A nanobody against a DUF1659 domain-containing protein

A tyrosine on a strand is the only aromatic residue in this site on the DUF1659 domain-containing protein from Clostridiaceae. Beside it runs a helix that presents isoleucines and leucines, along with serines and aspartates. The structures described here are models, and every judgment about binding came from calculations on the interface, with no experiment behind it.

Target sequence: MPVNVTPLDSKLKITFSLGTDSNGKEMTQVKTYTGIKASAADEDVYSIADILTSLQSNDVIRVGRLDEKEMTQA

Starting nanobody: QVQLVESGGGLVQPGGSLRLSCAASGFTSSNSHMTWVRQAPGKGPEWIAVITLNGVEFRTDSTKGRFTISRDNAKNTLYLQMTSLKPEDTALYYCAKYSLIRGEFDYRGPGTQVTVSS

This is the structural model for those sequences.
Amino acid sequence: MPVNVTPLDSKLKITFSLGTDSNGKEMTQVKTYTGIKASAADEDVYSIADILTSLQSNDVIRVGRLDEKEMTQA
Amino acid sequence: QVQLVESGGGLVQPGGSLRLSCAASGFTSSNSHMTWVRQAPGKGPEWIAVITLNGVEFRTDSTKGRFTISRDNAKNTLYLQMTSLKPEDTALYYCAKYSLIRGEFDYRGPGTQVTVSS
């Protein structure tokens, strides 16, 4: 049975450091940015991350990309 | 000399639309990452949308798809199309140029005021 696969918009996930708590444990915040075209090249997606991180002062721990597909019966 | 000049702001009722313009001079805007930022009184700056030098557009979730960034290369001009405006959209809106060499924004315009009031 054939399956149609449709790429959905990608998401950009950036993990920021919020500093350390009173016990010395690193506090983090994950921000997820939706609405990235599935066809966007990774280099452009990373450029968006660079732009977003330059607009704030917290250190960046990780930059990630999530891709999603929808599957339906043909 | 790098210069950015915004226009198109004003007083509008809730539900209205505006198109903001950012006229660039002294550089080719399509060779830079460009962004729109807003700042409401007493608040810090809030990023709204970016367009990369390769033309990839990205918008903040907080405006729920109501604002769209675009660029007209022939006019060296960046746009922000705003629809379904709400009172919380009231702010000074400005555009900014990203320096690939410095890894940060190096120029911004003076901004254009958008006021959404019933």

Numbering is sequential along each chain, with no antibody scheme applied. In the starting model, the binder's framework Trp47, CDR2 Val50 and Phe58, and CDR3 Tyr98 and Phe105 covered a hydrophobic patch built around target Tyr33, Ile48, Ile51, Leu52 and Leu55. Binder His33, in CDR1, lay against the helix, while Thr52 and Asn54 of CDR2 hydrogen-bonded to target Asp44. Each step was made on the best design so far.

The first step, N54H in CDR2, was computed to be neutral. Histidine touched target Asp44 and hydrogen-bonded to it just as asparagine had, which makes sense for two side chains that can both donate to a carboxylate. Binder Tyr98 also picked up a contact with target Asp50, to no evident benefit, and the starting design stayed in place.

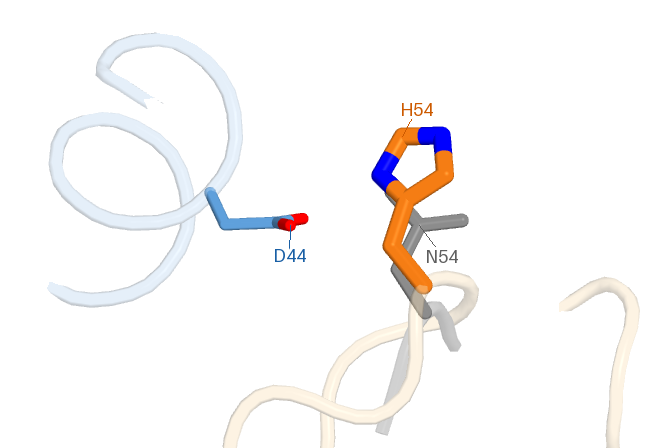
N54H beside target Asp44, with the old side chain in gray, the new one in orange and the target in blue. In every panel, a dashed line is a polar contact in that particular model; only those that persist from model to model count as bonds in the text.

Combining N54K and V56K in CDR2 with G103S in CDR3 brought a large predicted loss. Binder Asn54 and Val56 had both rested on target Asp44, whereas Gly103 had no stable partner. Lysines might seem natural next to an aspartate, but the variant could not be placed reliably on the target, so there were no new contacts to inspect.

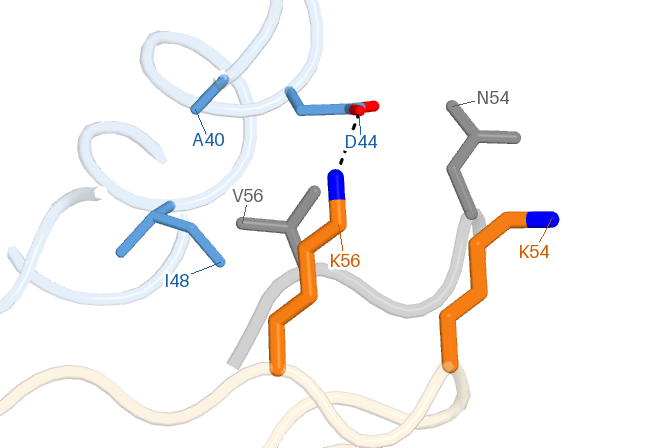
V56K and N54K with target Ala40, Asp44 and Ile48.

T52R with R59H, both in CDR2, was computed to be strongly unfavorable. Binder Thr52 had supplied a hydrogen bond to target Asp44, and Arg59 had only grazed target Thr34. No trustworthy complex emerged. A long arginine may not fit where a short threonine reached the aspartate, although neither change was tested alone.

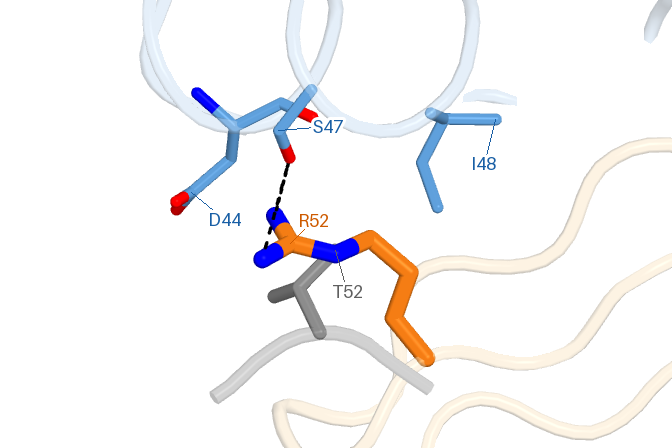
T52R with target Asp44, Ser47 and Ile48.

Next came V50L in CDR2 and F105M in CDR3, a predicted loss. The valine had sat against target Ile48 and Ile51, and the phenylalanine against target Ile51 and Leu55. Both replacements were hydrophobic, yet the binding mode became uncertain, which suggests that shape matters on this helix as well as greasiness.

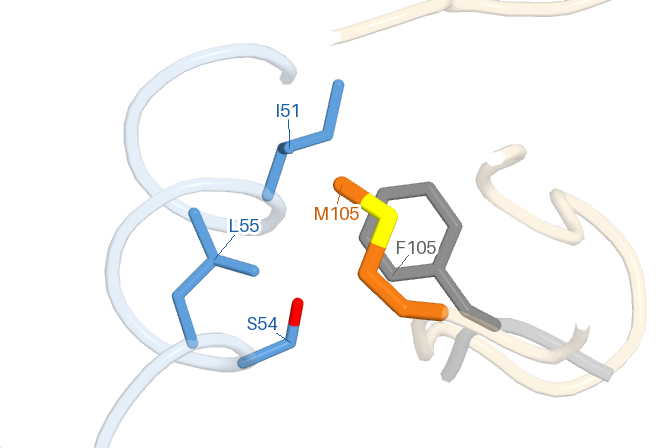
F105M with target Ile51, Ser54 and Leu55.

H33R, V56Y and Y98A, one change in each CDR, left predicted binding about where it was. Arginine gave up the histidine's contact with target Ser47, kept Ile51 and formed a salt bridge with Asp50. The new tyrosine reached beyond target Asp44 to Lys37, Ala40 and Ile48, hydrogen-bonding to the Lys37 backbone, and alanine still touched target Ile51. The added interactions may have been offset by removing the ring at binder position 98. None of these changes was kept.

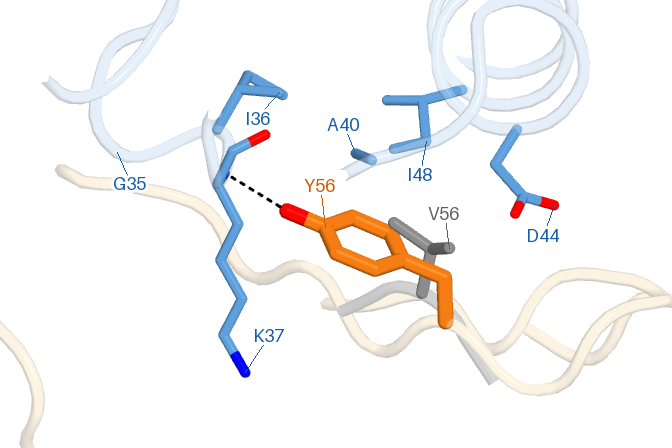
V56Y among target residues including Lys37, Ala40, Asp44 and Ile48.

On its own, N54K was computed to be unfavorable. Where asparagine had hydrogen-bonded to target Asp44, lysine left the nanobody without a well-defined position. Since histidine had been tolerated, this spot seems to suit a compact donor better than a long, flexible cation. The loss was smaller than when V56K and G103S accompanied it, so one or both of those probably added to the damage.

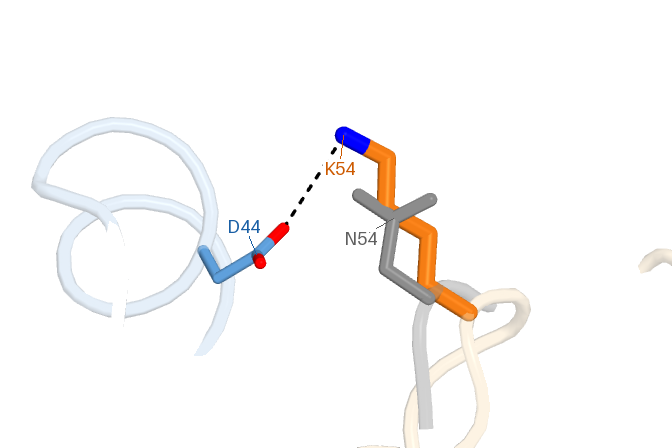
N54K next to target Asp44.

The single CDR2 change F58D gave a predicted loss. Phenylalanine had lain along the target strand from Tyr33 to Ile36 and reached Ile48 on the helix. The aspartate variant had no dependable placement, plausibly because it removed that nonpolar cover and put a charge where shedding water would be costly.

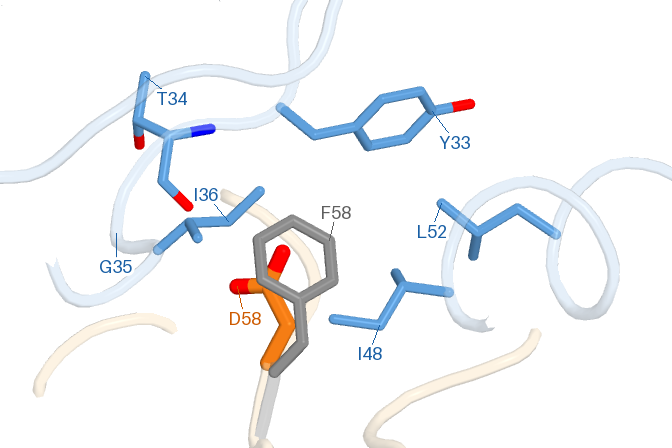
F58D laid onto the earlier design's pose, with target Tyr33 to Ile36, Ile48 and Leu52.

A step across the three CDRs, H33P, V56W and Y98F, also came out as a predicted loss. Binder His33 and Tyr98 had both touched target Ile51, and binder Val56 had touched target Asp44. Proline could have distorted CDR1, or tryptophan could have crowded CDR2, but the modelled complex was too uncertain to say.

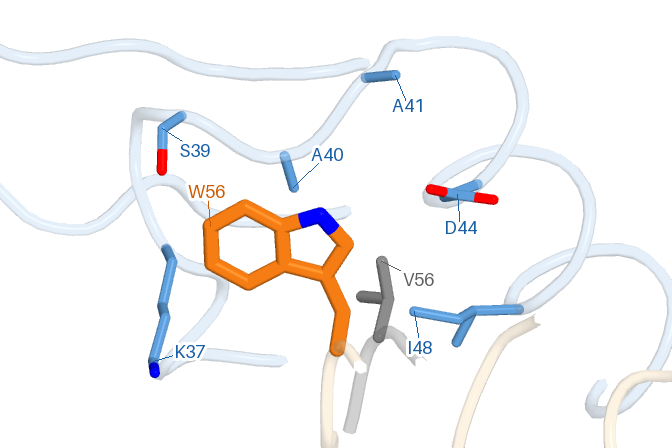
V56W among target residues including Lys37, Ala40, Asp44 and Ile48.

For H33A, N54R and V56R together, the computed effect was strongly unfavorable. The step removed a ring from target Ser47 and Ile51 and replaced two compact neighbors of target Asp44 with arginines, and no convincing arrangement resulted. As with the lysines, opposite charge was apparently not enough to make long side chains fit around this aspartate, though the missing histidine may have contributed.

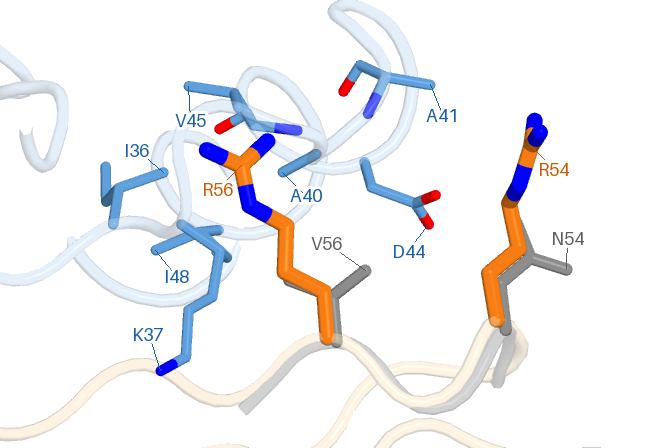
V56R and N54R laid onto the earlier design's pose, with target residues including Lys37, Ala40, Asp44 and Ile48.

F58L in CDR2 produced a predicted gain and became the best design so far. Leucine kept the contacts with target Tyr33, Ile36 and Ile48, let go of Thr34 and Gly35, and reached Leu52. Binder Val56 replaced Val50 against target Ile48. The gain came despite the loss of hydrogen bonds from binder Thr52 to target Asp44 and from binder Asp61 to target Thr34. A branched aliphatic side chain probably settles between strand and helix better than a flat ring, while keeping the nonpolar character that aspartate lacked.

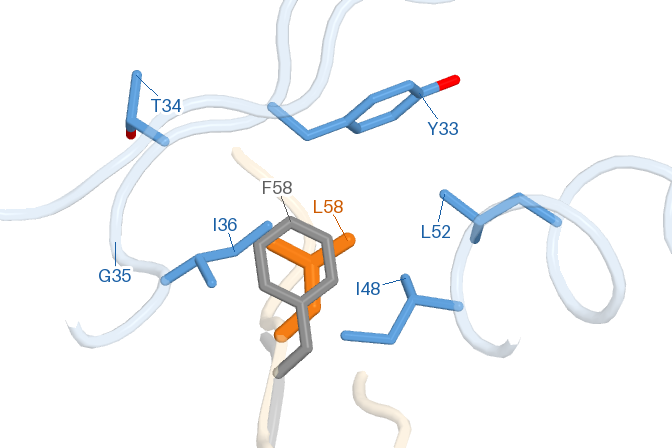
F58L with target Tyr33 to Ile36, Ile48 and Leu52.

On that background, E57T in CDR2 with G103K and F105I in CDR3 was computed to be favorable, and all three were carried forward. Threonine, like glutamate before it, only brushed the target, and lysine was as marginal at target Ser54 as glycine had been. Isoleucine kept target Leu55 but lost Ile51. Elsewhere, the hydrogen bonds of binder Thr52 and Asp61 returned, and Val50 took target Ile48 back from Val56. The benefit may have come from this resettling, since the changed residues' own contacts do not explain it.

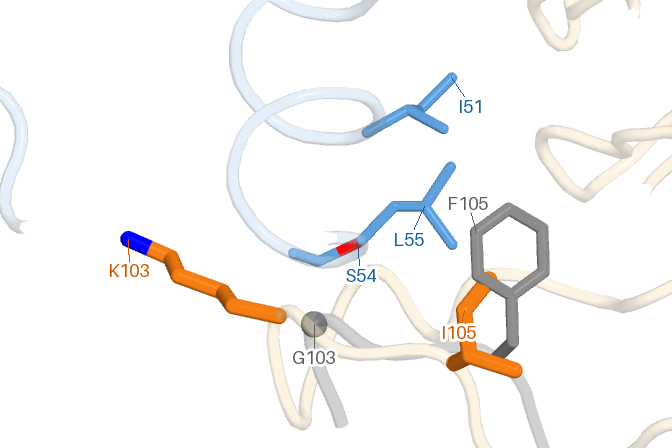
F105I and G103K with target Ile51, Ser54 and Leu55.

Three CDR2 changes, T52S, T57L and L58Y, led to a large predicted loss. Binder Thr52 had hydrogen-bonded to target Asp44 and leaned on Ile48, whereas serine hardly reached the aspartate. Tyrosine met target Thr34 and Ile36 instead of the leucine's partners, Tyr33 and Ile48. Binder position 57 stayed peripheral, and Tyr98 lost touch with target Ser54. Either the weaker hold on the aspartate or the poorer cover of the hydrophobic patch could have been responsible.

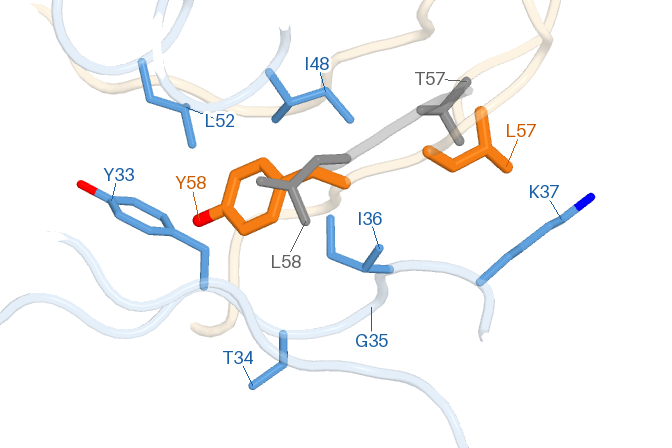
L58Y and T57L with target Tyr33 to Lys37, Ile48 and Leu52.

I101R and E104R in CDR3 made no appreciable difference to predicted binding and were not kept. Binder position 101 had no lasting contact before or after, and position 104 only skimmed target Ser54 in both forms. Even a charge reversal went unnoticed, presumably because these side chains mostly faced solvent.

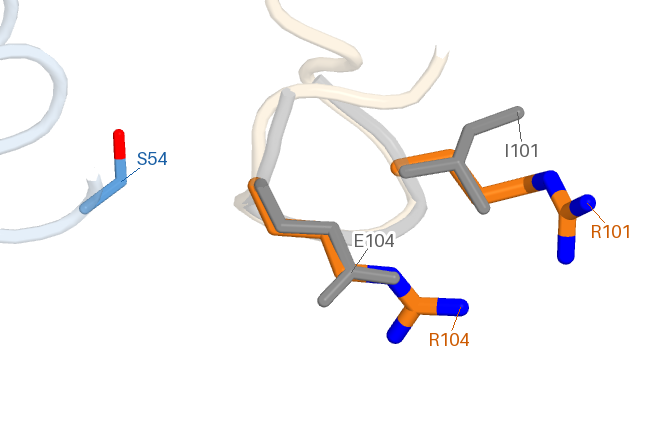
E104R and I101R with target Ser54.

Pairing Y98H with E104L in the same loop was computed to be unfavorable. Tyrosine had spanned target Asp50, Ile51 and Ser54, but histidine touched only Ile51, and the leucine remained at the fringe. Binder Lys103 came to rest on target Ser47, Asp50 and Ile51, while binder Asp61 lost its hydrogen bond. Reduced coverage of the helix by the smaller, more polar ring is a reasonable explanation, though it was not isolated.

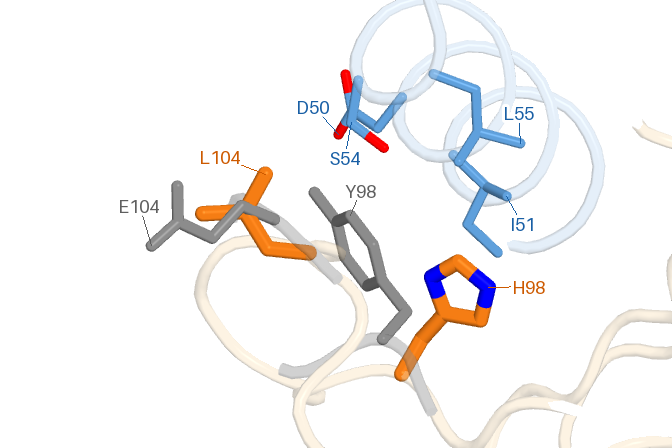
Y98H and E104L with target Asp50, Ile51, Ser54 and Leu55.

S29F in CDR1 and Y98F in CDR3 yielded a predicted gain, and both joined the best design so far. Binder Phe29 made no consistent contact, and Phe98 covered target Asp50, Ile51 and Ser54 as tyrosine had. Binder Lys103 now formed a salt bridge with target Asp50, while the hydrogen bond from binder Asp61 to target Thr34 disappeared. Removing the hydroxyl may have eased the lysine's approach to the aspartate, but an indirect effect of S29F cannot be excluded.

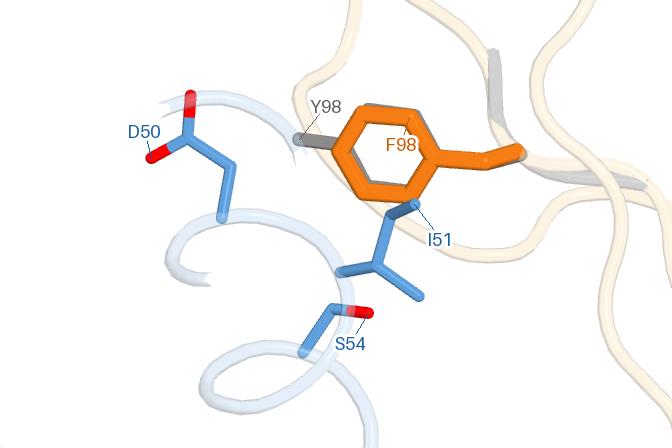
Y98F with target Asp50, Ile51 and Ser54.

V50L and T52S in CDR2, along with I105L in CDR3, were computed to be strongly unfavorable. Binder Leu50 kept the valine's partners, target Ile48 and Ile51, and Leu105 met target Leu55 more fully than isoleucine had. Serine, however, lost the threonine's hydrogen bond to target Asp44. Binder His33 also came away from target Ser47, and Trp47 from target Leu55. New contacts, including a backbone hydrogen bond between binder Arg59 and target Thr34, did not compensate. V50L and T52S had each now appeared in two losing steps, which casts suspicion on both without settling which mattered.

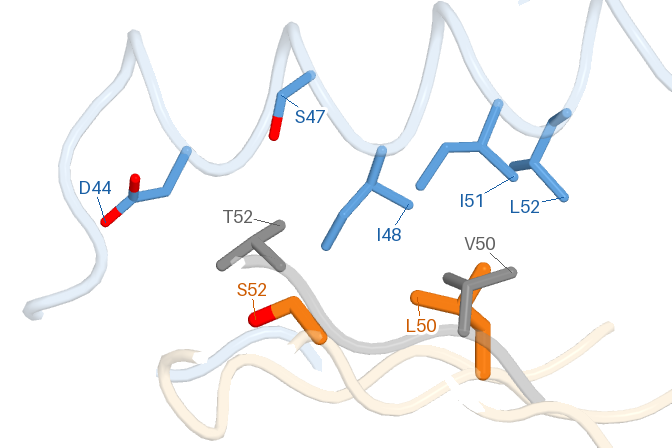
V50L and T52S with target Asp44, Ser47, Ile48, Ile51 and Leu52.

With V56Y in CDR2 and F98M and E104D in CDR3, the predicted loss was again large. Binder Val56 had sat against target Ala40 and Asp44, Phe98 had lain across the helix, and Glu104 had scarcely reached it. The variant's placement was unreliable. Tyrosine at binder position 56 had earlier been part of a neutral step, as had removal of the ring at 98, so their effects probably depend on the surrounding residues.

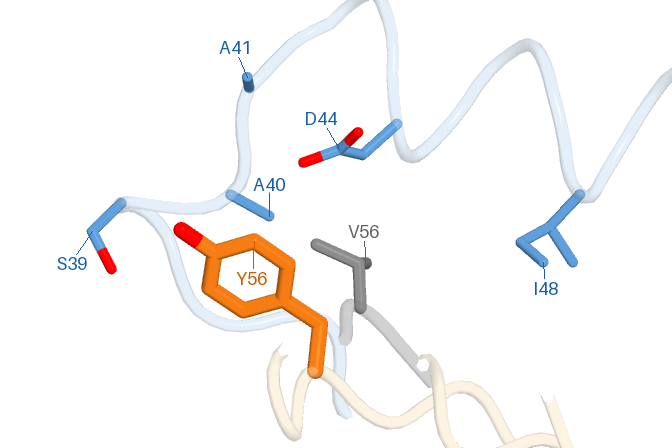
V56Y with target Ser39, Ala40, Ala41, Asp44 and Ile48.

T57E and L58F, which restored the starting CDR2, were combined with K103N in CDR3 for a large predicted loss. Glutamate made no stable contact, and asparagine merely brushed target Asp50, where lysine had formed a salt bridge. Phenylalanine touched more of the target than leucine had, but binder Thr52 lost target Ile48 and Val56 lost target Ala40. The result agrees with the earlier preference for leucine at binder position 58, and the missing salt bridge probably added to the cost.

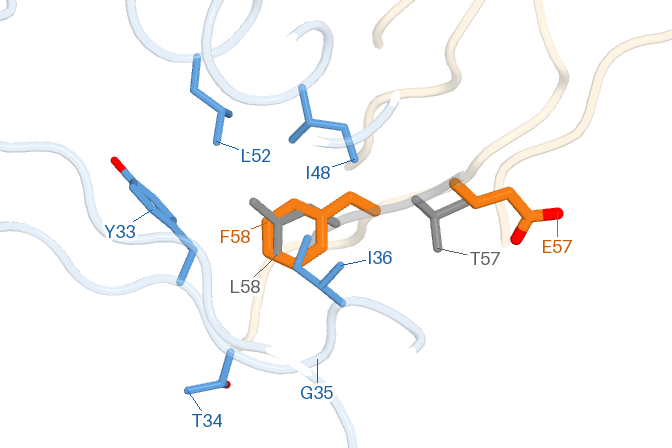
L58F and T57E with target Tyr33 to Ile36, Ile48 and Leu52.

The best design overall carried S29F, E57T, F58L, Y98F, G103K and F105I. It showed a large predicted gain over the starting nanobody, and its interface was modelled with confidence.

Final sequence: QVQLVESGGGLVQPGGSLRLSCAASGFTFSNSHMTWVRQAPGKGPEWIAVITLNGVTLRTDSTKGRFTISRDNAKNTLYLQMTSLKPEDTALYYCAKFSLIRKEIDYRGPGTQVTVSS

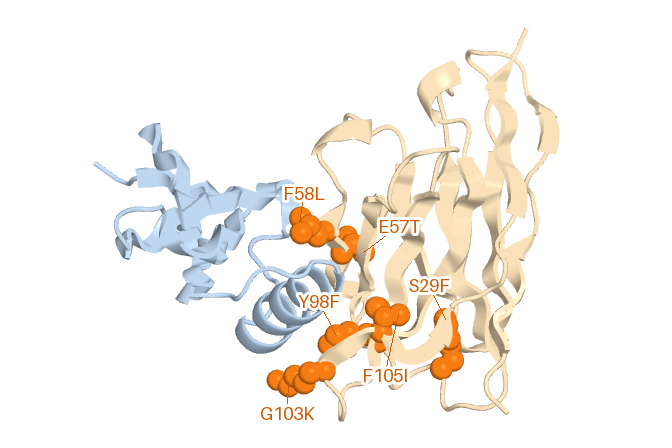
The whole final complex, with the target in pale blue, the binder in pale orange and the side chains that differ from the start as orange spheres.

For this target, the predictions favor a closely fitted hydrophobic center. Binder Trp47 covered target Tyr33, Leu52 and Leu55, Val50 sat on target Ile48 and Ile51, and Leu58 linked target Tyr33 to Ile48. The evidence is cleanest at binder position 58, where single changes put leucine above phenylalanine and phenylalanine above aspartate. Trp47 was never varied, so its role rests on contacts alone.

Around target Asp44, the predictions favor compact binder residues: threonine at 52 and asparagine or histidine at 54 as hydrogen-bond donors, with valine at 56 alongside. Farther along the helix, they favor binder His33 bonding to target Ser47, Phe98 lying over target Ile51 and Lys103 pairing with target Asp50, although these positions were only changed in combinations. They argue against long cationic side chains around target Asp44, a carboxylate at binder position 58, and assuming that conservative swaps at binder positions 50 and 52 are harmless.